The target is a bacterial DUF4430 domain-containing protein: MFNSTKVRTAITALAVSVTAFAGVAGAQAAGKSDTKVSIKGDNGDYYGYVKSSDADNCANGRLVKVFKQKGSDQDPKHDLKIGTDTAQPNGTKYMWAIGNSGYKHGKFYAKVGKTDMCKGATSKTIER

Starting antibody Fv (chains numbered sequentially, with H: marking heavy, L: light and no prefix the target): VH: EVQLVESGGGLVQPKGSLKLSCAASGFTFSDYFMNWVRQAPGKGLEWVARINKKRFSYATYYADSVKDRFTISRDDSQSMLYLQMNNLKTEDTAMYYCVRKTFGVADGVTTRYFDYWGQGTLVTVSA VL: DIQMTQSTSSLSASLGDRVTISCRASQDIENFLNWYQQKPDGTVKVLIYYASNLASGVPSRFSGSGSGTDYSLTISNLEQEDIATYFCQQGLTASLTFGGGTKLEIK

Here is the predicted structure of the unmutated complex.
Amino acid sequence: MFNSTKVRTAITALAVSVTAFAGVAGAQAAGKSDTKVSIKGDNGDYYGYVKSSDADNCANGRLVKVFKQKGSDQDPKHDLKIGTDTAQPNGTKYMWAIGNSGYKHGKFYAKVGKTDMCKGATSKTIER
Amino acid sequence: EVQLVESGGGLVQPKGSLKLSCAASGFTFSDYFMNWVRQAPGKGLEWVARINKKRFSYATYYADSVKDRFTISRDDSQSMLYLQMNNLKTEDTAMYYCVRKTFGVADGVTTRYFDYWGQGTLVTVSA
Amino acid sequence: DIQMTQSTSSLSASLGDRVTISCRASQDIENFLNWYQQKPDGTVKVLIYYASNLASGVPSRFSGSGSGTDYSLTISNLEQEDIATYFCQQGLTASLTFGGGTKLEIK
């Protein structure tokens, strides 16, 4: 299991640099790595992968939230969050999984939020 | 009734090996992620290992403290969970629990927790 | 990873008391918080999941509350069988980290 002590300190270094030149705040946005998240589902099991060019910081241990979509558009603030997982190594990829959710039918998608070092991402919606 | 019964604990010397077993009954074993959790004397609970179900390729995960020394496995046809423990250390002395992980629904959210625990089997690693 | 802290390692109370056991997470765990009871004989059962939901067969004198980083287990009208050690556990991430436990004794 991950002892997820991988707190993203790169923003701290950038914030220190920004403080030396300009002070505050803007260091949080600089240089974030891209993220992609995928979703598959079958019979109430939902699973997928997180990918990033900076996998150690942005895929390994990355928190994934899974939603049941209520309307025609993805709306994480109002859609039903049906569970979470952190992506863990599975061969060369980083897999997340939620088993036996009880949600066998509907529209579903996965979302990863932005972090200090990593851009957020949202999967496409699957219907089941 | 759900039952989890561990066996195979005992006294072993450092650098020795031991294999724990857990016999499951009262539920469809193959539908569940299974875990080992341990407790050293006078200490708290420590998760040790997990094995996922067949859909997730029986993927296995380990606490850093046991990685590369312990191997979790399962036999779904016999409803058995195993823990092979190699290169044992005195700090591995603990009660070892076989634990079922479930995904329950609360307020519309699927959550995970350990809903059934075995009685435990004691492993003592002593020079 | 997420550290779970139970700042009180043991406490004593009288039968009939209302007892509150606290648990703090190192980051927001979004109500993914479970409570377990370990009896003196070593048997463990789940009491509460998702912060406030009683597991099957758990007496209603147990309740859970909290949000964000701060969570509590409350036992109303303490009974003799409630002598146990109580562990919180975060369920947000796959690591499922436990707190250190709070041993409850009855005077």
């Amino acid at each position: 299991m991950f002892n997820s002590t991988k707190v993203r300190t790169a923003i701290t270094a950038l914030a220190v640099s920004v403080t030396a030149f300009a002070g505050v705040a803007g260091a949080q946005a600089a240089g974030k790595s891209d993220t992609k998240v995928s979703i598959k589902g079958d019979n109430g099991d939902y699973y997928g992968y997180v990918k990033s060019s900076d996998a150690d910081n942005c895929a390994n241990g990355r928190l994934v939230k899974v939603f049941k979509q209520k309307g025609s558009d993805q709306d994480p603030k109002h859609d039903l969050k049906i569970g979470t997982d952190t992506a863990q190594p599975n061969g060369t990829k980083y897999m997340w999984a939620i088993g036996n959710s009880g949600y066998k039918h509907g529209k579903f998608y996965a979302k990863v939020g932005k972090t200090d070092m990593c851009k957020g991402a949202t999967s496409k919606t699957i219907e089941r | 009734e759900v039952q989890l019964v561990e066996s195979g604990g005992g006294l072993v010397q450092p650098k020795g090996s031991l294999k724990l077993s857990c016999a499951a009954s009262g539920f469809t074993f193959s539908d569940y992620f299974m875990n080992w959790v341990r407790q050293a004397p006078g200490k708290g609970l420590e998760w040790v290992a997990r094995i996922n179900k067949k859909r997730f390729s029986y993927a296995t995960y380990y606490a850093d403290s046991v990685k590369d020394r312990f191997t979790i496995s399962r036999d779904d046809s016999q409803s058995m969970l195993y823990l092979q423990m190699n290169n044992l250390k005195t700090e591995d002395t603990a009660m070892y629990y076989c634990v079922r992980k479930t995904f329950g629904v609360a307020d519309g959210v699927t959550t995970r927790y350990f809903d059934y625990w075995g009685q435990g089997t004691l492993v003592t690693v002593s020079a | 990873d997420i550290q779970m802290t139970q700042s009180t390692s043991s406490l004593s109370a009288s039968l009939g008391d209302r007892v509150t056991i606290s648990c703090r997470a190192s980051q927001d765990i979004e109500n993914f918080l479970n409570w377990y009871q370990q009896k003196p004989d070593g048997t463990v059962k789940v009491l509460i999941y998702y912060a406030s939901n009683l597991a099957s067969g758990v007496p209603s004198r147990f309740s859970g509350s909290g949000s964000g980083t701060d969570y509590s287990l409350t036992i109303s009208n303490l009974e003799q069988e409630d002598i146990a050690t109580y562990f919180c556990q975060q369920g947000l991430t796959a690591s499922l980290t436990f707190g250190g436990g709070t041993k409850l004794e009855i005077k």

All structures and outcomes here are computed predictions, and none has been confirmed by experiment.

Problem: What do H:R112S and L:S95P do to the starting design?

Solution: Predicted affinity is lower, so neither is kept. H:R112 forms a salt bridge with D85 and a hydrogen bond to the T84 backbone, and the short serine makes neither. Since L:95 has no stable contact before or after, losing the arginine is the likelier cause.

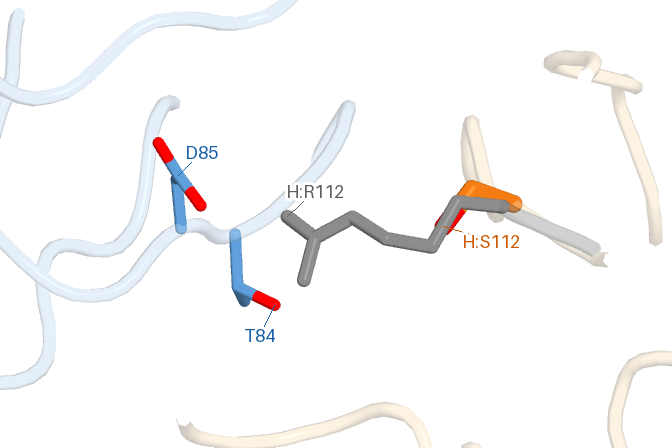
H:R112S beside T84 and D85, with the old side chain gray, the new one orange and target residues blue. These views use one predicted model apiece and draw its polar contacts as dashes; only those that persist from model to model count as bonds in the text.

Problem: How does the starting design respond to H:F103Y with L:A94Y?

Solution: This candidate has lower predicted affinity and is dropped. H:Y103 lies against I98, G99 and N100, as phenylalanine does. L:Y94 still meets Q88 but loses the backbone hydrogen bond to T86, perhaps because its ring crowds the loop away from that strand.

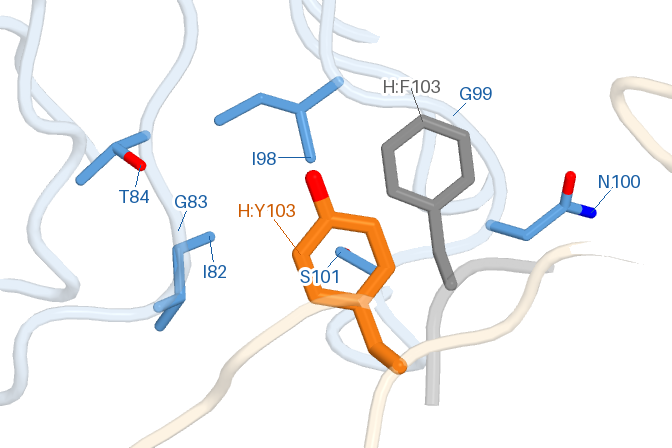
H:F103Y with target residues including I98, G99 and N100.

Problem: What if H:F103Y comes with L:F32M, L:A94I and L:S95G?

Solution: Predicted affinity is much lower, and the start remains the running best. No reliable binding arrangement emerges, so contacts cannot single out a cause. Removing the L:F32 ring from K81 and T84, or placing a branched side chain at L:94, could contribute.

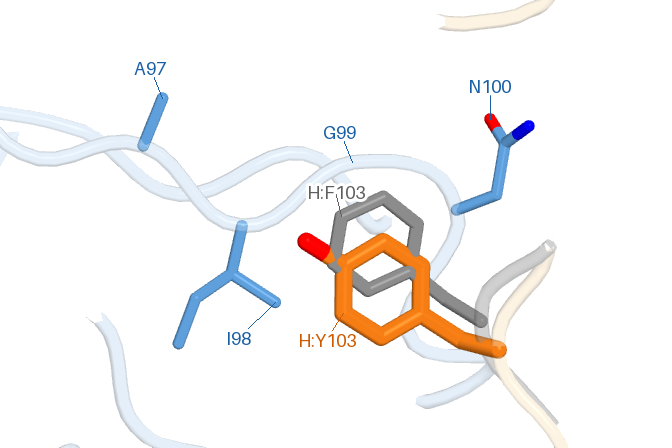
H:F103Y near A97, I98, G99 and N100.

Problem: What follows from pairing H:T110V with L:S95P?

Solution: Predicted affinity is essentially unchanged, and the pair is not adopted. Valine keeps the backbone pairing with I82 but gives up threonine's side-chain hydrogen bonds to the I82 and S101 backbones. It instead nestles among I82, I98, S101 and Y103, possibly an even trade. L:P95 makes no lasting contact.

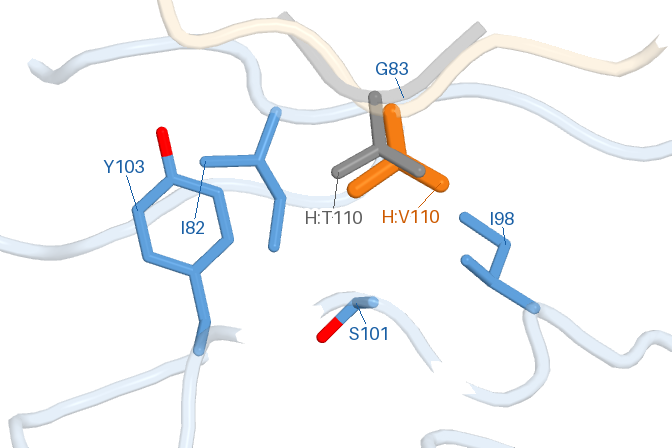
H:T110V among I82, I98, S101 and Y103.

Problem: And from pairing H:T110V with L:T93G?

Solution: Predicted affinity is much higher, making this the running best. H:V110 holds the I82 backbone and rests against I98 and S101. Glycine gives up most of L:T93's contact with T86, but its neighbors gain hydrogen bonds, from the L:A94 backbone to D85 and from L:S95 to Q88. Small, flexible glycine may let the loop settle along the target strand, though it is not tested without the valine.

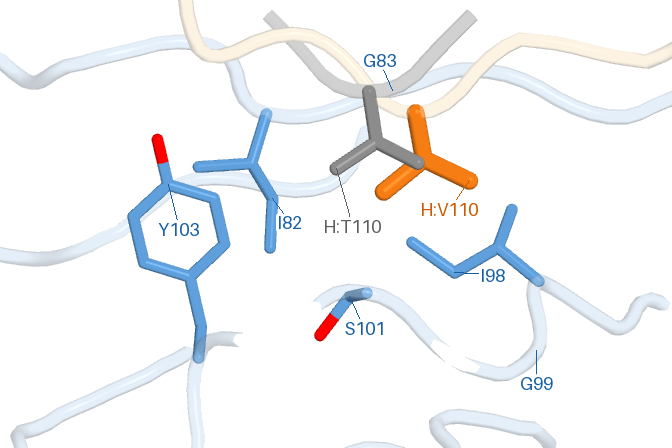
H:T110V with I82, I98, G99 and S101 nearby.

Problem: How does the running best fare with H:V110L and L:E30R?

Solution: Its predicted affinity becomes far lower, so both are discarded. The complex is too uncertain to read. L:E30 ordinarily forms salt bridges with K65 and K81, which would probably repel arginine, and leucine may be too large for valine's place beside I98.

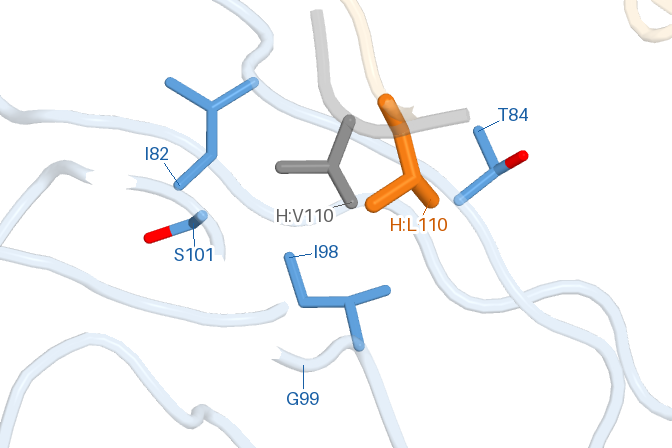
H:V110L laid onto the earlier pose, near I82, I98 and S101.

Problem: What is the effect of L:F32Y with L:A94S?

Solution: Predicted affinity stays about level, and the running best stands. Either ring at L:32 leans on T84. Serine preserves the backbone bonds to D85 and T86 and adds a side-chain bond to D85, whose benefit may be offset by the cost of shedding water.

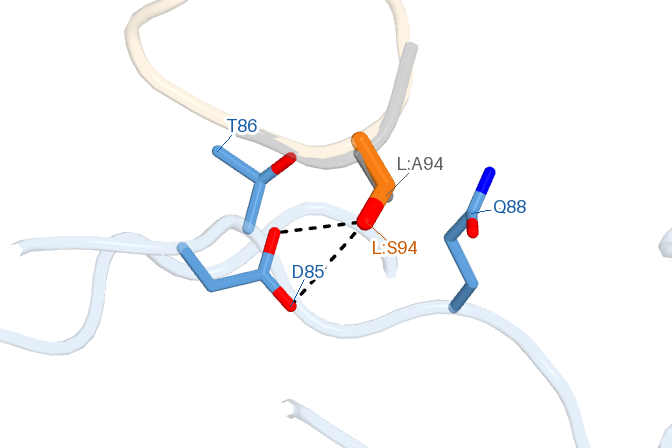
L:A94S beside D85, T86 and Q88, with the old binder laid onto the new pose.

Problem: What happens with H:V109A and L:F32L?

Solution: Much lower predicted affinity rules this candidate out. The antibody cannot be placed with confidence. H:V109 only grazes K81, I82 and G83, but it might support its loop, while T84 may need a flat ring at L:32. The two effects cannot be separated.

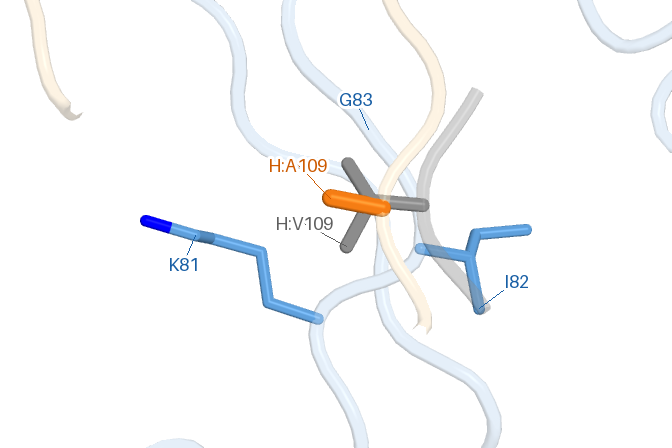
H:V109A laid onto the earlier pose, next to K81, I82 and G83.

Problem: Where do H:R50S, H:A59L, H:F103H and L:L92Y lead together?

Solution: They leave predicted affinity about the same and are not carried forward. H:S50 loses the hydrogen bond to Q88, while H:L59 gains packing against Q88 and M95. H:H103 meets N100 instead of I98 and G99, and L:Y92 keeps L63 but loses its backbone bond to T84. Elsewhere, H:Y61 gains a bond to D85 and H:K53 loses its salt bridge with D45. Gains and losses seem to cancel.

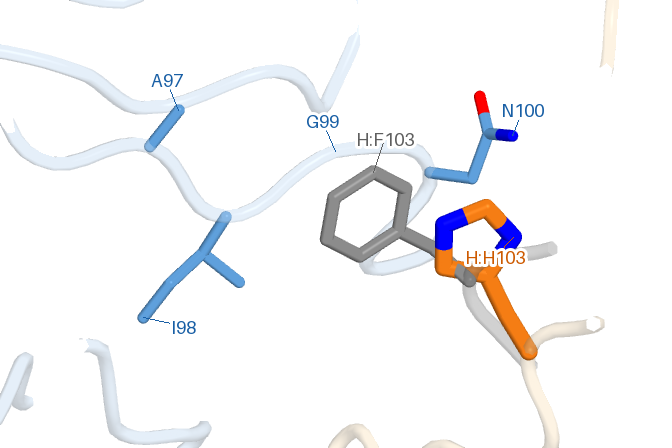
H:F103H alongside A97, I98, G99 and N100.

Problem: How does a candidate with H:G108I and L:A94S compare?

Solution: Its predicted affinity is lower, and it is set aside. The antibody shifts: the H:G108 backbone bond to Y103 disappears, and isoleucine instead touches H78 and L80 and pairs with the K81 backbone. H:F103 also leaves I98 and G99. Because L:A94S is tolerated beside L:F32Y, added bulk at H:108 is the more plausible cause.

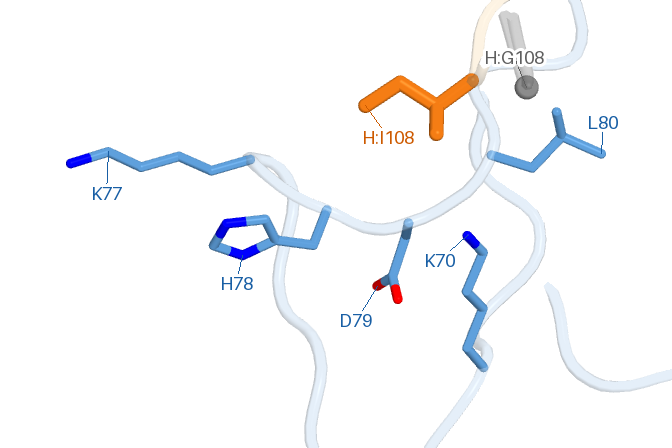
H:G108I near H78, D79 and L80, with the old binder laid onto the new pose.

Problem: What comes of combining H:K53Y, H:V109I, L:F32Y and L:A94S?

Solution: Predicted affinity is higher, and all four enter the running best. H:Y53 replaces the salt bridge to D45 with a hydrogen bond, H:I109 merely brushes K81 and I82, and H:Y61 gains contact with N90. L:Y32 stays on T84, and L:S94 adds its bond to D85. The light-chain pair alone is neutral, suggesting that one or both heavy-chain mutations matter, though the contacts do not clearly show why.

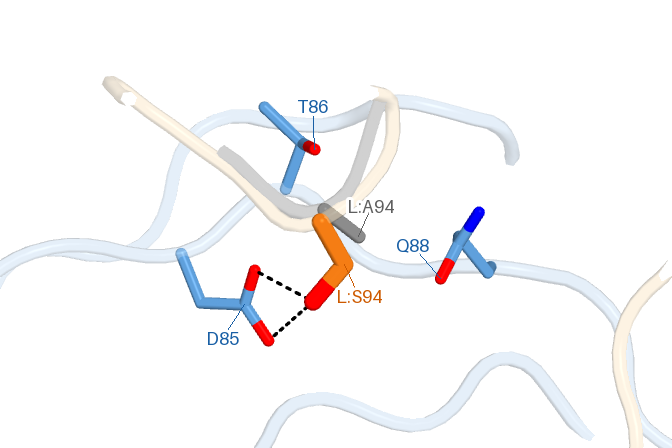
L:A94S facing D85, T86 and Q88.

Problem: What do H:F103Y and H:R112N do to this design?

Solution: They make predicted affinity far lower, so neither stays. H:Y103 retains I98 and G99 and adds N100. Asparagine, shorter than arginine and uncharged, loses the D85 salt bridge and the bonds to the T84 and A97 backbones. That loss probably dominates, although every candidate carrying H:F103Y also declines.

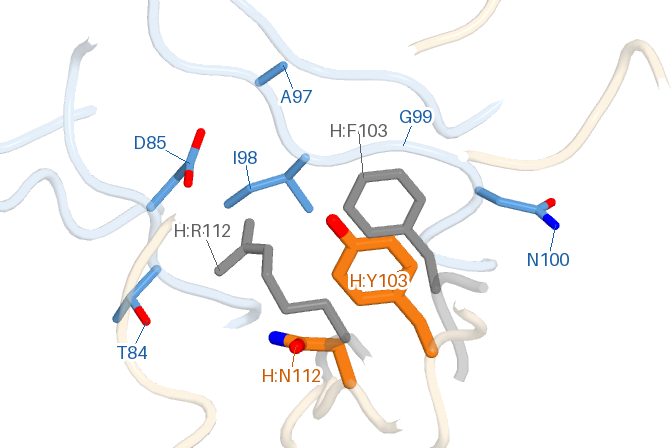
H:F103Y and H:R112N with T84, D85 and A97 through N100.

Problem: What is the result of H:A59D with L:S95P?

Solution: The pair gives higher predicted affinity and joins the running best. Both sit at the fringe, with H:D59 skimming N90 and M95 and L:P95 skimming Q88, while H:F33 newly contacts A97. These contacts explain little. Proline might steady a loop that now contains L:G93, an idea consistent with the lack of gain in earlier proline candidates, which have L:T93.

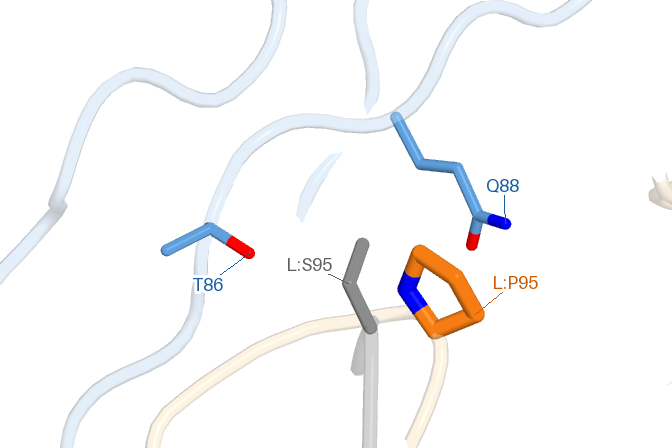
L:S95P next to T86 and Q88.

Problem: How do H:R112Y, L:L92F, L:S94A and L:P95G affect the design?

Solution: Predicted affinity is much lower, and the running best is retained. The antibody shifts, and H:Y112 replaces none of arginine's bonds to T84, D85 and A97. L:F92 keeps L63 but loses T84, L:A94 no longer bonds to D85 or T86, and L:G95 has no stable contact. Losing this polar network probably explains the drop, with no single mutation isolated.

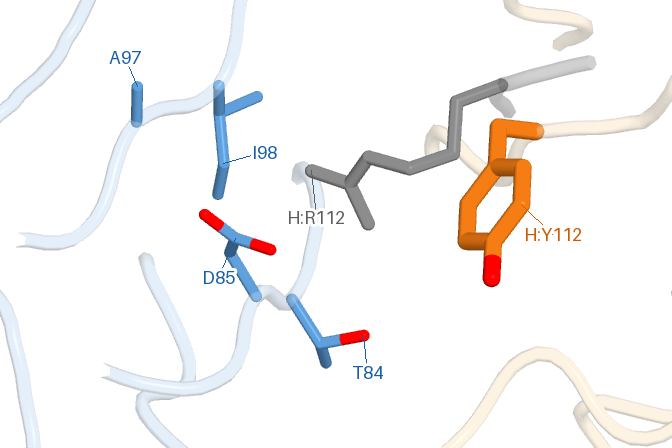
H:R112Y near T84, D85, A97 and I98.

The best design overall has much higher predicted affinity than the start and carries H:K53Y, H:A59D, H:V109I, H:T110V, L:F32Y, L:T93G, L:A94S and L:S95P: VH: EVQLVESGGGLVQPKGSLKLSCAASGFTFSDYFMNWVRQAPGKGLEWVARINYKRFSYDTYYADSVKDRFTISRDDSQSMLYLQMNNLKTEDTAMYYCVRKTFGVADGIVTRYFDYWGQGTLVTVSA VL: DIQMTQSTSSLSASLGDRVTISCRASQDIENYLNWYQQKPDGTVKVLIYYASNLASGVPSRFSGSGSGTDYSLTISNLEQEDIATYFCQQGLGSPLTFGGGTKLEIK

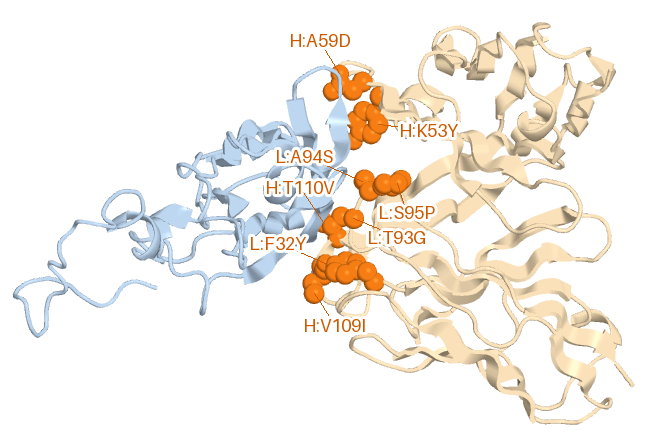
The final complex, with the target pale blue, the binder pale orange and side chains that differ from the start as orange spheres.

The predictions favor a binder that grips the target strand from T84 to T86. H:112 appears to need arginine, whose reach and charge suit D85 and the nearby backbone. L:L92 and L:S94 add backbone hydrogen bonds, in a loop that does best with glycine at L:93, a small residue at L:94 and proline at L:95. Around I82 and I98, the favored residues are the nonpolar H:V110 and H:F103, with glycine at H:108 and an aromatic L:32 over T84.

Complementary charges flank this modelled core: L:E30 faces K65 and K81, and H:R55 faces D42 and D45. The rings of H:Y53 and H:F56 meet D45, and H:Y61 covers Q88 through N90, although H:R55, H:F56 and H:Y61 are never varied.

The predictions argue most consistently against replacing H:R112. They also disfavor candidates with bulk at L:94 or H:108, a nonaromatic L:32, a positive L:30 or tyrosine at H:103, though each of these appears only alongside other mutations.